Scientist: The target is an ArsR family transcriptional regulator from the Asgard group: MPGMKEKLDRSEAILKKKRNTRQGLKMRNKILKYLFEAETHRATAPEIAENIDESYRVVTYHLSNMLQEKVVEKEKHSHINIWKITGLGQQTIRKWIEQNSKKD

The starting nanobody, numbered sequentially along its chain, is: QVQLVETGGGLVQPGGSLRLSCTASGFTVSKKQMTWYRQAPGKQRELVAVISSRRGTRNYTDSVRGRFTISRDNTKNMVYLQMNSLKPEDTAVYYCNVVSDLSWGQGTQVTVSS

Here is the predicted structure of the unmutated complex.
């Protein structure tokens, strides 16, 4: 049986949320996973949204929170932001990927 | 090996138009965010335009918005930059790339001068 992914998915407190944590954590992990697996570790918000099949608004909301958590950083070019996964972000999602791919 | 070849630059008068082309080999342009950058003498390379991989969503810096259009032709594996209403400050070597600064082509010179 696939186990309940709840407690082990939160080994990093930086990605943990208090309310609605499953939905918010799931979204942040999708964004981090996409950036981690992207060859350049960089993408604009429209690129992220299109490739994980989420709305631009939801993706930009989570990116702004993830910036505060230092798992991504932002490179500003006029009105264009290029989002990059940080070393901390890579650490976080690598642990999550390992734990969840072996579980299945 | 990844290669990017930029063409279509030249000398034009202010107000003129040019269309730049970027031929990519070693990867498929429709699977990458493609960009145009430019570099004027003595300045750092700066982003000009970006096109997203799946939907082709286009974004531009303020200095070129309304004058430049990024596009691509997936069947030819090419990216374009249509430049209208050119100004002297658009003078630069233009480069295409993915959203990255891994490997750069030779670029193509655009000179806007009376």
């Amino acid at each position: 049986m696939p186990g309940m992914k709840e407690k082990l998915d939160r080994s990093e407190a930086i990605l943990k949320k208090k309310r609605n944590t499953r939905q918010g954590l799931k979204m942040r992990n999708k964004i981090l996973k996409y950036l981690f697996e992207a060859e350049t570790h960089r993408a604009t918000a429209p690129e992220i949204a299109e490739n994980i099949d989420e709305s631009y608004r939801v993706v930009t909301y989570h990116l702004s929170n993830m910036l505060q958590e230092k798992v991504v950083e932002k490179e500003k070019h006029s009105h264009i932001n290029i989002w990059k996964i940080t070393g901390l972000g890579q650490q976080t999602i690598r642990k999550w990927i390992e734990q969840n791919s072996k579980k299945d | 090996q990844v290669q990017l070849v930029e063409t279509g630059g030249g000398l034009v008068q202010p107000g003129g138009s040019l269309r730049l082309s970027c031929t990519a080999s070693g990867f498929t342009v429709s699977k990458k965010q493609m960009t145009w950058y430019r570099q004027a003498p003595g300045k750092q390379r700066e982003l000009v335009a970006v096109i997203s991989s799946r939907r082709g969503t286009r974004n531009y810096t303020d200095s070129v918005r309304g004058r430049f259009t990024i596009s691509r032709d997936n069947t030819k594996n090419m990216v374009y930059l249509q430049m209208n209403s050119l100004k002297p400050e658009d003078t630069a070597v233009y480069y295409c790339n993915v959203v990255s600064d891994l490997s750069w082509g030779q670029g193509t010179q655009v000179t806007v001068s009376s």

Colleague: All structures and outcomes here come from comparing computed models, not from measurements.

Scientist: The first round is Q33L/D101N. Binder Q33 hydrogen-bonds to target R42 and T44 and rests against A43 and E47, while binder D101 grazes R42. Is this affinity-enhancing, affinity-reducing or neutral?

Colleague: Strongly affinity-reducing, by prediction, so the starting design remains our reference. No reliable pose emerges. Leucine cannot make glutamine's side-chain hydrogen bonds, which may matter, though D101N could contribute.

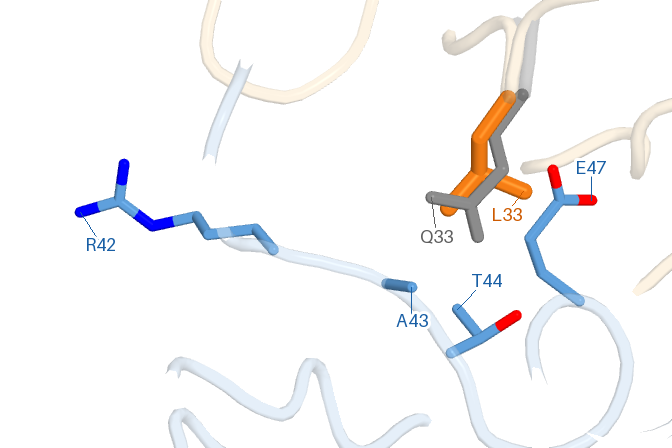
Q33L is overlaid on the earlier pose, with the old side chain gray, the new one orange, and target R42, A43, T44 and E47 blue. Throughout, dashed lines are the polar contacts of just the one model drawn; the text follows the consensus of the predictions, so the two can differ.

Scientist: Next is R55G. Binder R55 lies against target E50 and hydrogen-bonds to it through its own backbone. Should I worry about binding?

Colleague: Yes, it is predicted to worsen. G55 has no stable contact. Binder T57 gains a backbone bond to E50, but R54 loses its packing there and D62 its bonds to target S78. Glycine's flexibility may unsettle this version of CDR2.

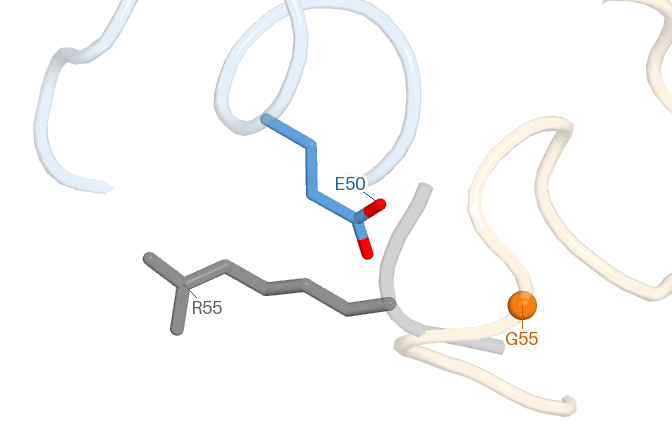
R55G is shown beside target E50.

Scientist: Q33Y/V99R changes the glutamine bonded to target R42 and T44, plus binder V99, which touches target R42 and I82 and makes a backbone bond to T40. True or false: it binds less well than the reference.

Colleague: True, far less well in the prediction, with no dependable pose. Tyrosine may crowd the site, or arginine may repel target R42.

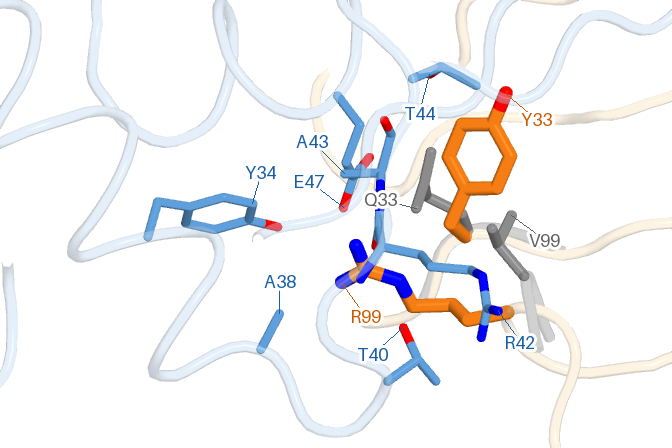
Q33Y/V99R is overlaid on the earlier pose near target T40, R42, T44 and E47.

Scientist: Binder M34 has no lasting target contact. Would M34Q make a stronger or weaker candidate?

Colleague: Neither; predicted binding is about equal, so we keep the reference. Q34 makes no stable contact either, which probably explains it. Neighboring Q33 merely shifts its packing from target A43 to T44.

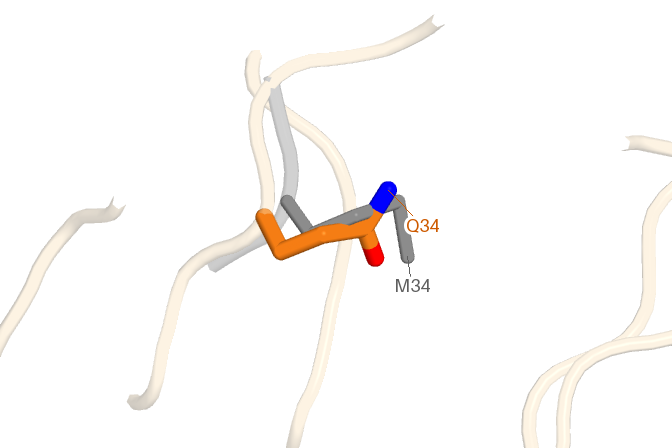
M34Q is shown with no target residue close enough to draw.

Scientist: Q33F/S52R replaces that same Q33, along with binder S52, which hydrogen-bonds to target E50. Is it correct to say this outperforms the reference?

Colleague: No, it is predicted to underperform badly. The pose changes: F33 lies against target P46, E47 and E50, and R52 forms a salt bridge with E50. The bonds from position 33 to R42 and T44 disappear, and the new contacts apparently cannot compensate.

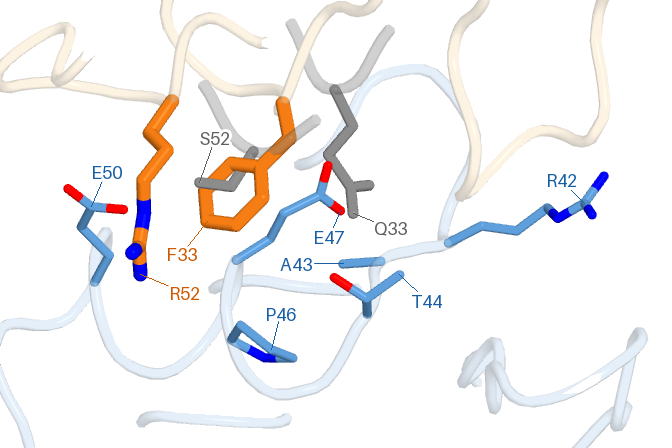
Q33F/S52R is shown with target R42, T44, P46, E47 and E50.

Scientist: How would you classify R55H/V98L? Binder R55 contacts target E50, while V98 has no steady partner.

Colleague: Neutral for predicted affinity, so the reference stays. In a different pose, H55 lets go of E50 and L98 just brushes target K33. These contacts don't explain why the result holds level.

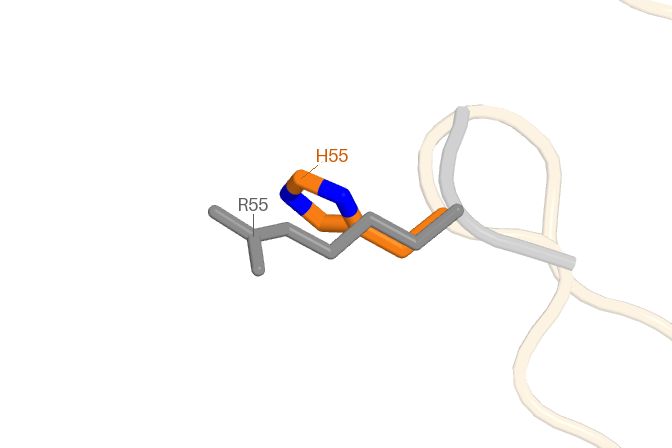
R55H is shown with the old binder overlaid on the new pose and no target residue close enough to draw.

Scientist: K32H/V99L changes binder K32, salt-bridged to target E39, and V99, which sits against target R42 and I82. Any cause for concern?

Colleague: No, predicted binding improves, and this becomes the reference. H32 only grazes E39. L99 keeps the backbone bond to target T40 and nestles against A43 and I82, while binder R65 reaches target H79. Leucine may fill that nonpolar patch better, though neither mutation is tested alone.

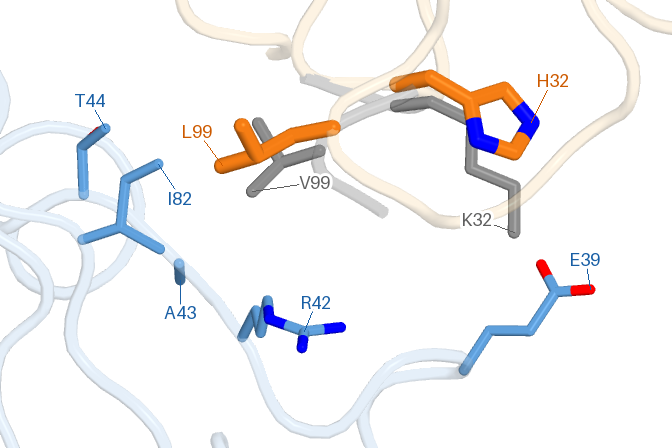
K32H/V99L is shown with target E39, R42, A43 and I82.

Scientist: Now Q33E/S100G. Binder Q33 bonds to target R42 and T44, and S100 leans on target T40. True or false: binding falls below the reference.

Colleague: False; it is predicted to improve, and both mutations carry forward. E33 bonds to T44's backbone and side chain, despite the nearby like charge of target E47. G100 scarcely touches T40 and R42. Binder S53 gains a bond to target N51, and L99 now meets R42. Glutamate probably fits because it preserves glutamine's shape and accepts hydrogen bonds, but the gain belongs to the pair.

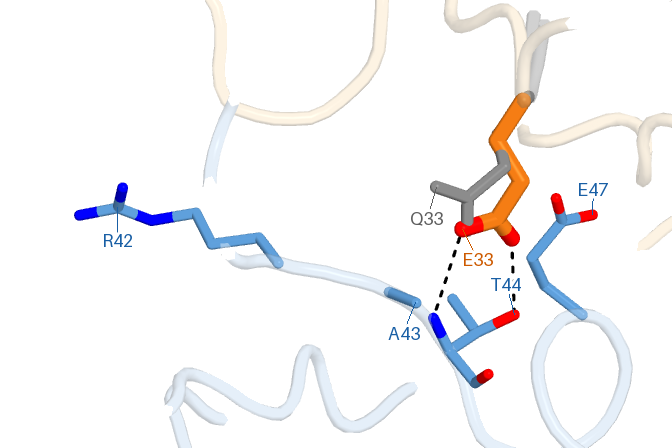
Q33E is shown with target R42, A43, T44 and E47.

Scientist: In R55G/T57S, both original binder residues hydrogen-bond to target E50, and T57 also touches P46. Stronger or weaker?

Colleague: Neither, in the models, and the reference stands. G55 skims E50, while S57 keeps the P46 contact and bonds to E50 through its backbone. Since R55G alone costs predicted binding in the starting design, its effect seems to depend on the surrounding sequence.

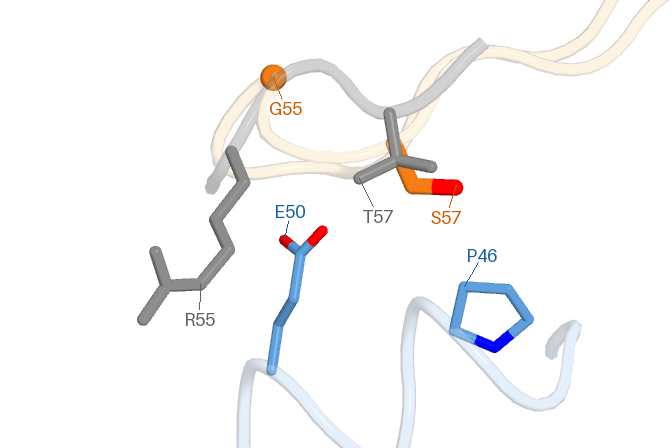
R55G/T57S is shown with target P46 and E50.

Scientist: Consider S53V/R54H. Binder S53 hydrogen-bonds to target E47 and N51, while R54 bonds to E50's backbone and forms a salt bridge with D53. Does this beat the reference?

Colleague: No, it is predicted to fall far short, without a trustworthy pose. Valine lacks serine's hydroxyl, and histidine is shorter than arginine and mostly uncharged, so either could weaken the hold on this acidic patch.

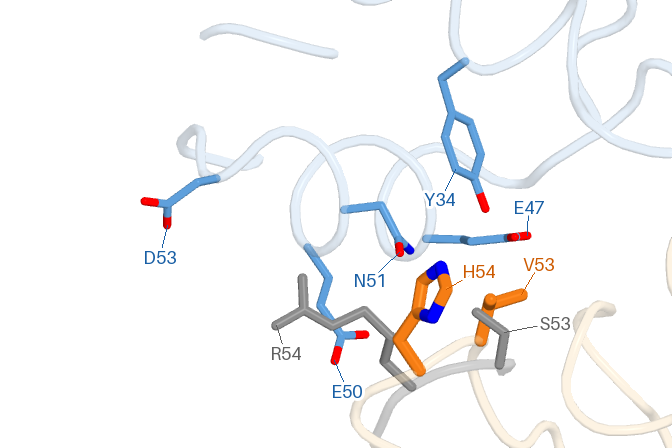
S53V/R54H is shown with target E47, E50, N51 and D53.

Scientist: S52K/S53N replaces the binder serines that bond to target E50 and to E47 and N51, respectively. Enhancing, reducing or neutral?

Colleague: Sharply reducing for computed affinity, and no convincing pose appears. Lysine might seem suited to nearby glutamates, but these positions probably need short side chains to bond at close range.

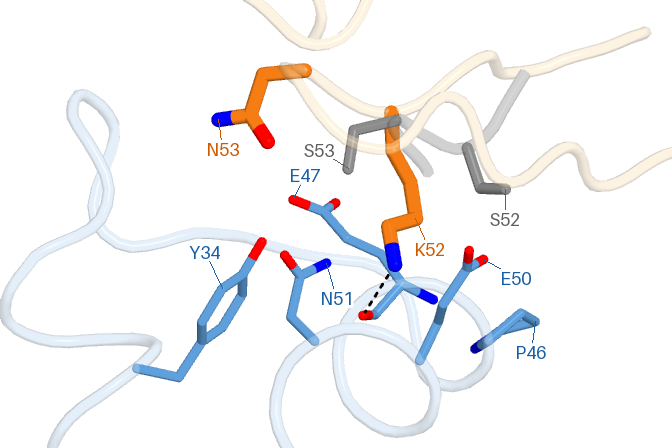
S52K/S53N is shown with target E47, E50 and N51.

Scientist: S52N/S53R changes the same serines, facing target E47, E50 and N51. Should I be uneasy?

Colleague: Yes, modelled binding declines. Yet N52 bonds to E50, and R53 forms a salt bridge with E47, bonds to N51 and touches target Y34. Binder R54 loses its packing against N51, so larger neighbors may disturb its fit, though the contacts don't clearly explain the decline.

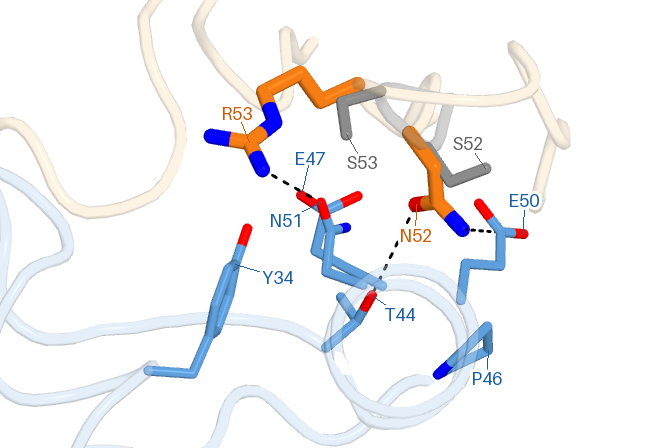
S52N/S53R is shown with target Y34, E47, E50 and N51.

Scientist: Take T57R/N59W. Binder T57 contacts target P46 and E50, and N59 rests on target I80. True or false: the reference binds better.

Colleague: True, according to the prediction. R57 hardly reaches E50, losing threonine's hydrogen bond and P46 contact. W59 still meets I80, but binder L47, Y60 and T61 lose contacts with target I80, H79 and S78, respectively. The added bulk may push the framework away.

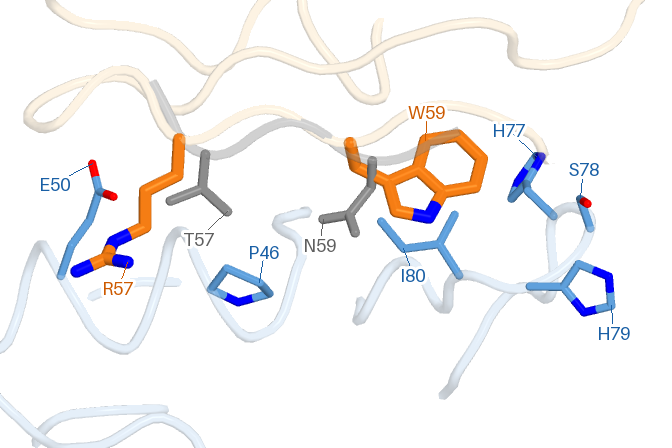
T57R/N59W is shown with target P46, E50, S78, H79 and I80.

Scientist: R54Y changes only the binder arginine that engages target E50, N51 and D53. Is that a stronger or weaker candidate?

Colleague: Much weaker, as modelled, with no reliable pose. This single mutation shows that position 54 matters, probably because arginine has the reach and positive charge to pair with D53.

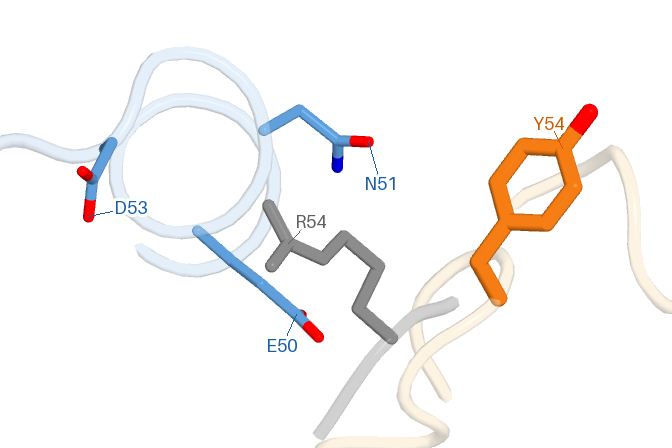
R54Y is shown with target E50, N51 and D53.

Scientist: N59Q changes the binder asparagine resting on target I80. Is it fair to say this outperforms the reference?

Colleague: Yes, it is predicted to bind better and becomes the new reference. Q59 keeps the I80 contact, adds packing against target P46 and hydrogen-bonds to T44. One extra methylene seems to bring the amide within reach.

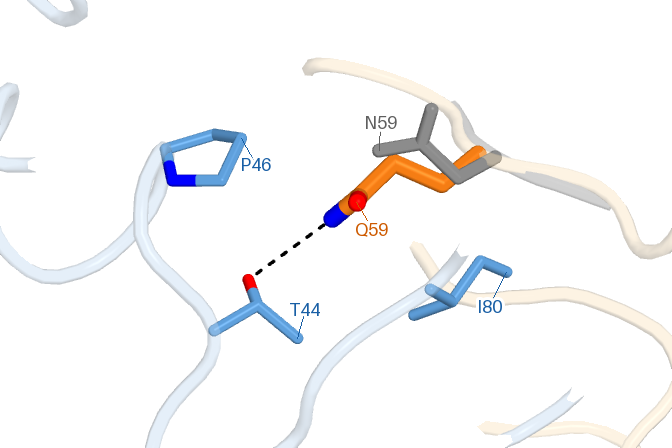
N59Q is shown with target T44, P46 and I80.

Scientist: How would you classify R55I? Binder R55 lies against target E50 and makes a backbone bond to it.

Colleague: Neutral in predicted affinity, so it isn't kept. I55 still touches E50 but lacks the bond, and binder T57 loses its contact with target P46. Positive charge appears dispensable at position 55.

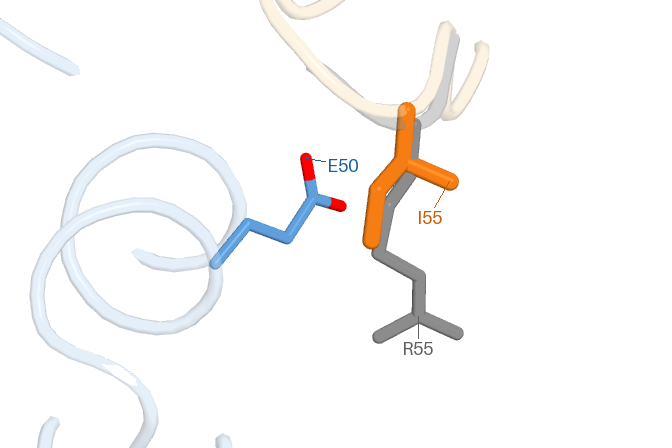
R55I is shown beside target E50.

Scientist: Which design is best overall?

Colleague: The one carrying K32H/Q33E/N59Q/V99L/S100G. It is predicted to bind far better than the start, with a confidently modelled interface: QVQLVETGGGLVQPGGSLRLSCTASGFTVSKHEMTWYRQAPGKQRELVAVISSRRGTRQYTDSVRGRFTISRDNTKNMVYLQMNSLKPEDTAVYYCNVLGDLSWGQGTQVTVSS

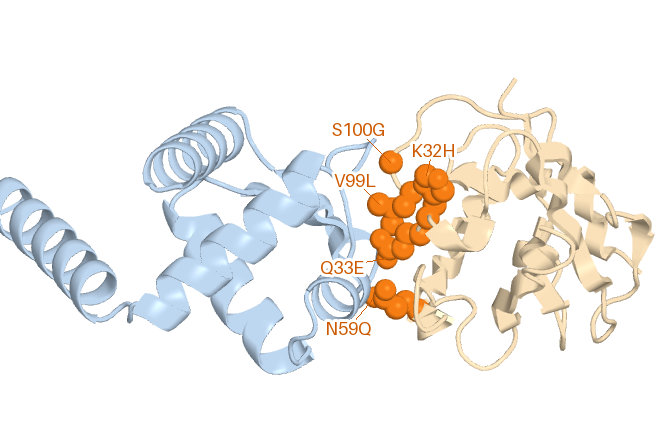
The final complex shows the target in pale blue and the binder in pale orange, with side chains that differ from the start as orange spheres.

Scientist: What does this target want from a binder?

Colleague: The predictions favor a CDR2 fitted to the acidic patch of target E47, E50, N51 and D53: small hydroxyl side chains at binder positions 52, 53 and 57, and arginine at 54. Around target T44, they favor medium-length polar residues, glutamate or glutamine at binder position 33 and glutamine at 59.

Leucine at binder position 99 suits the patch by target I82, although its benefit is seen only alongside H32, just as E33's is seen only alongside G100. The framework contacts from binder L47, T61, D62 and R65 to target H77 through I80 also look worth preserving. Binder position 55 is more forgiving, though glycine there can cost predicted binding.

The models argue against replacing R54 and, on evidence from paired mutations, against hydrophobic or aromatic residues at 33, larger residues at 52 and 53, and great bulk at 57 and 59. Even beside the target's acidic residues, they favor side chains of fitting length over added positive charge.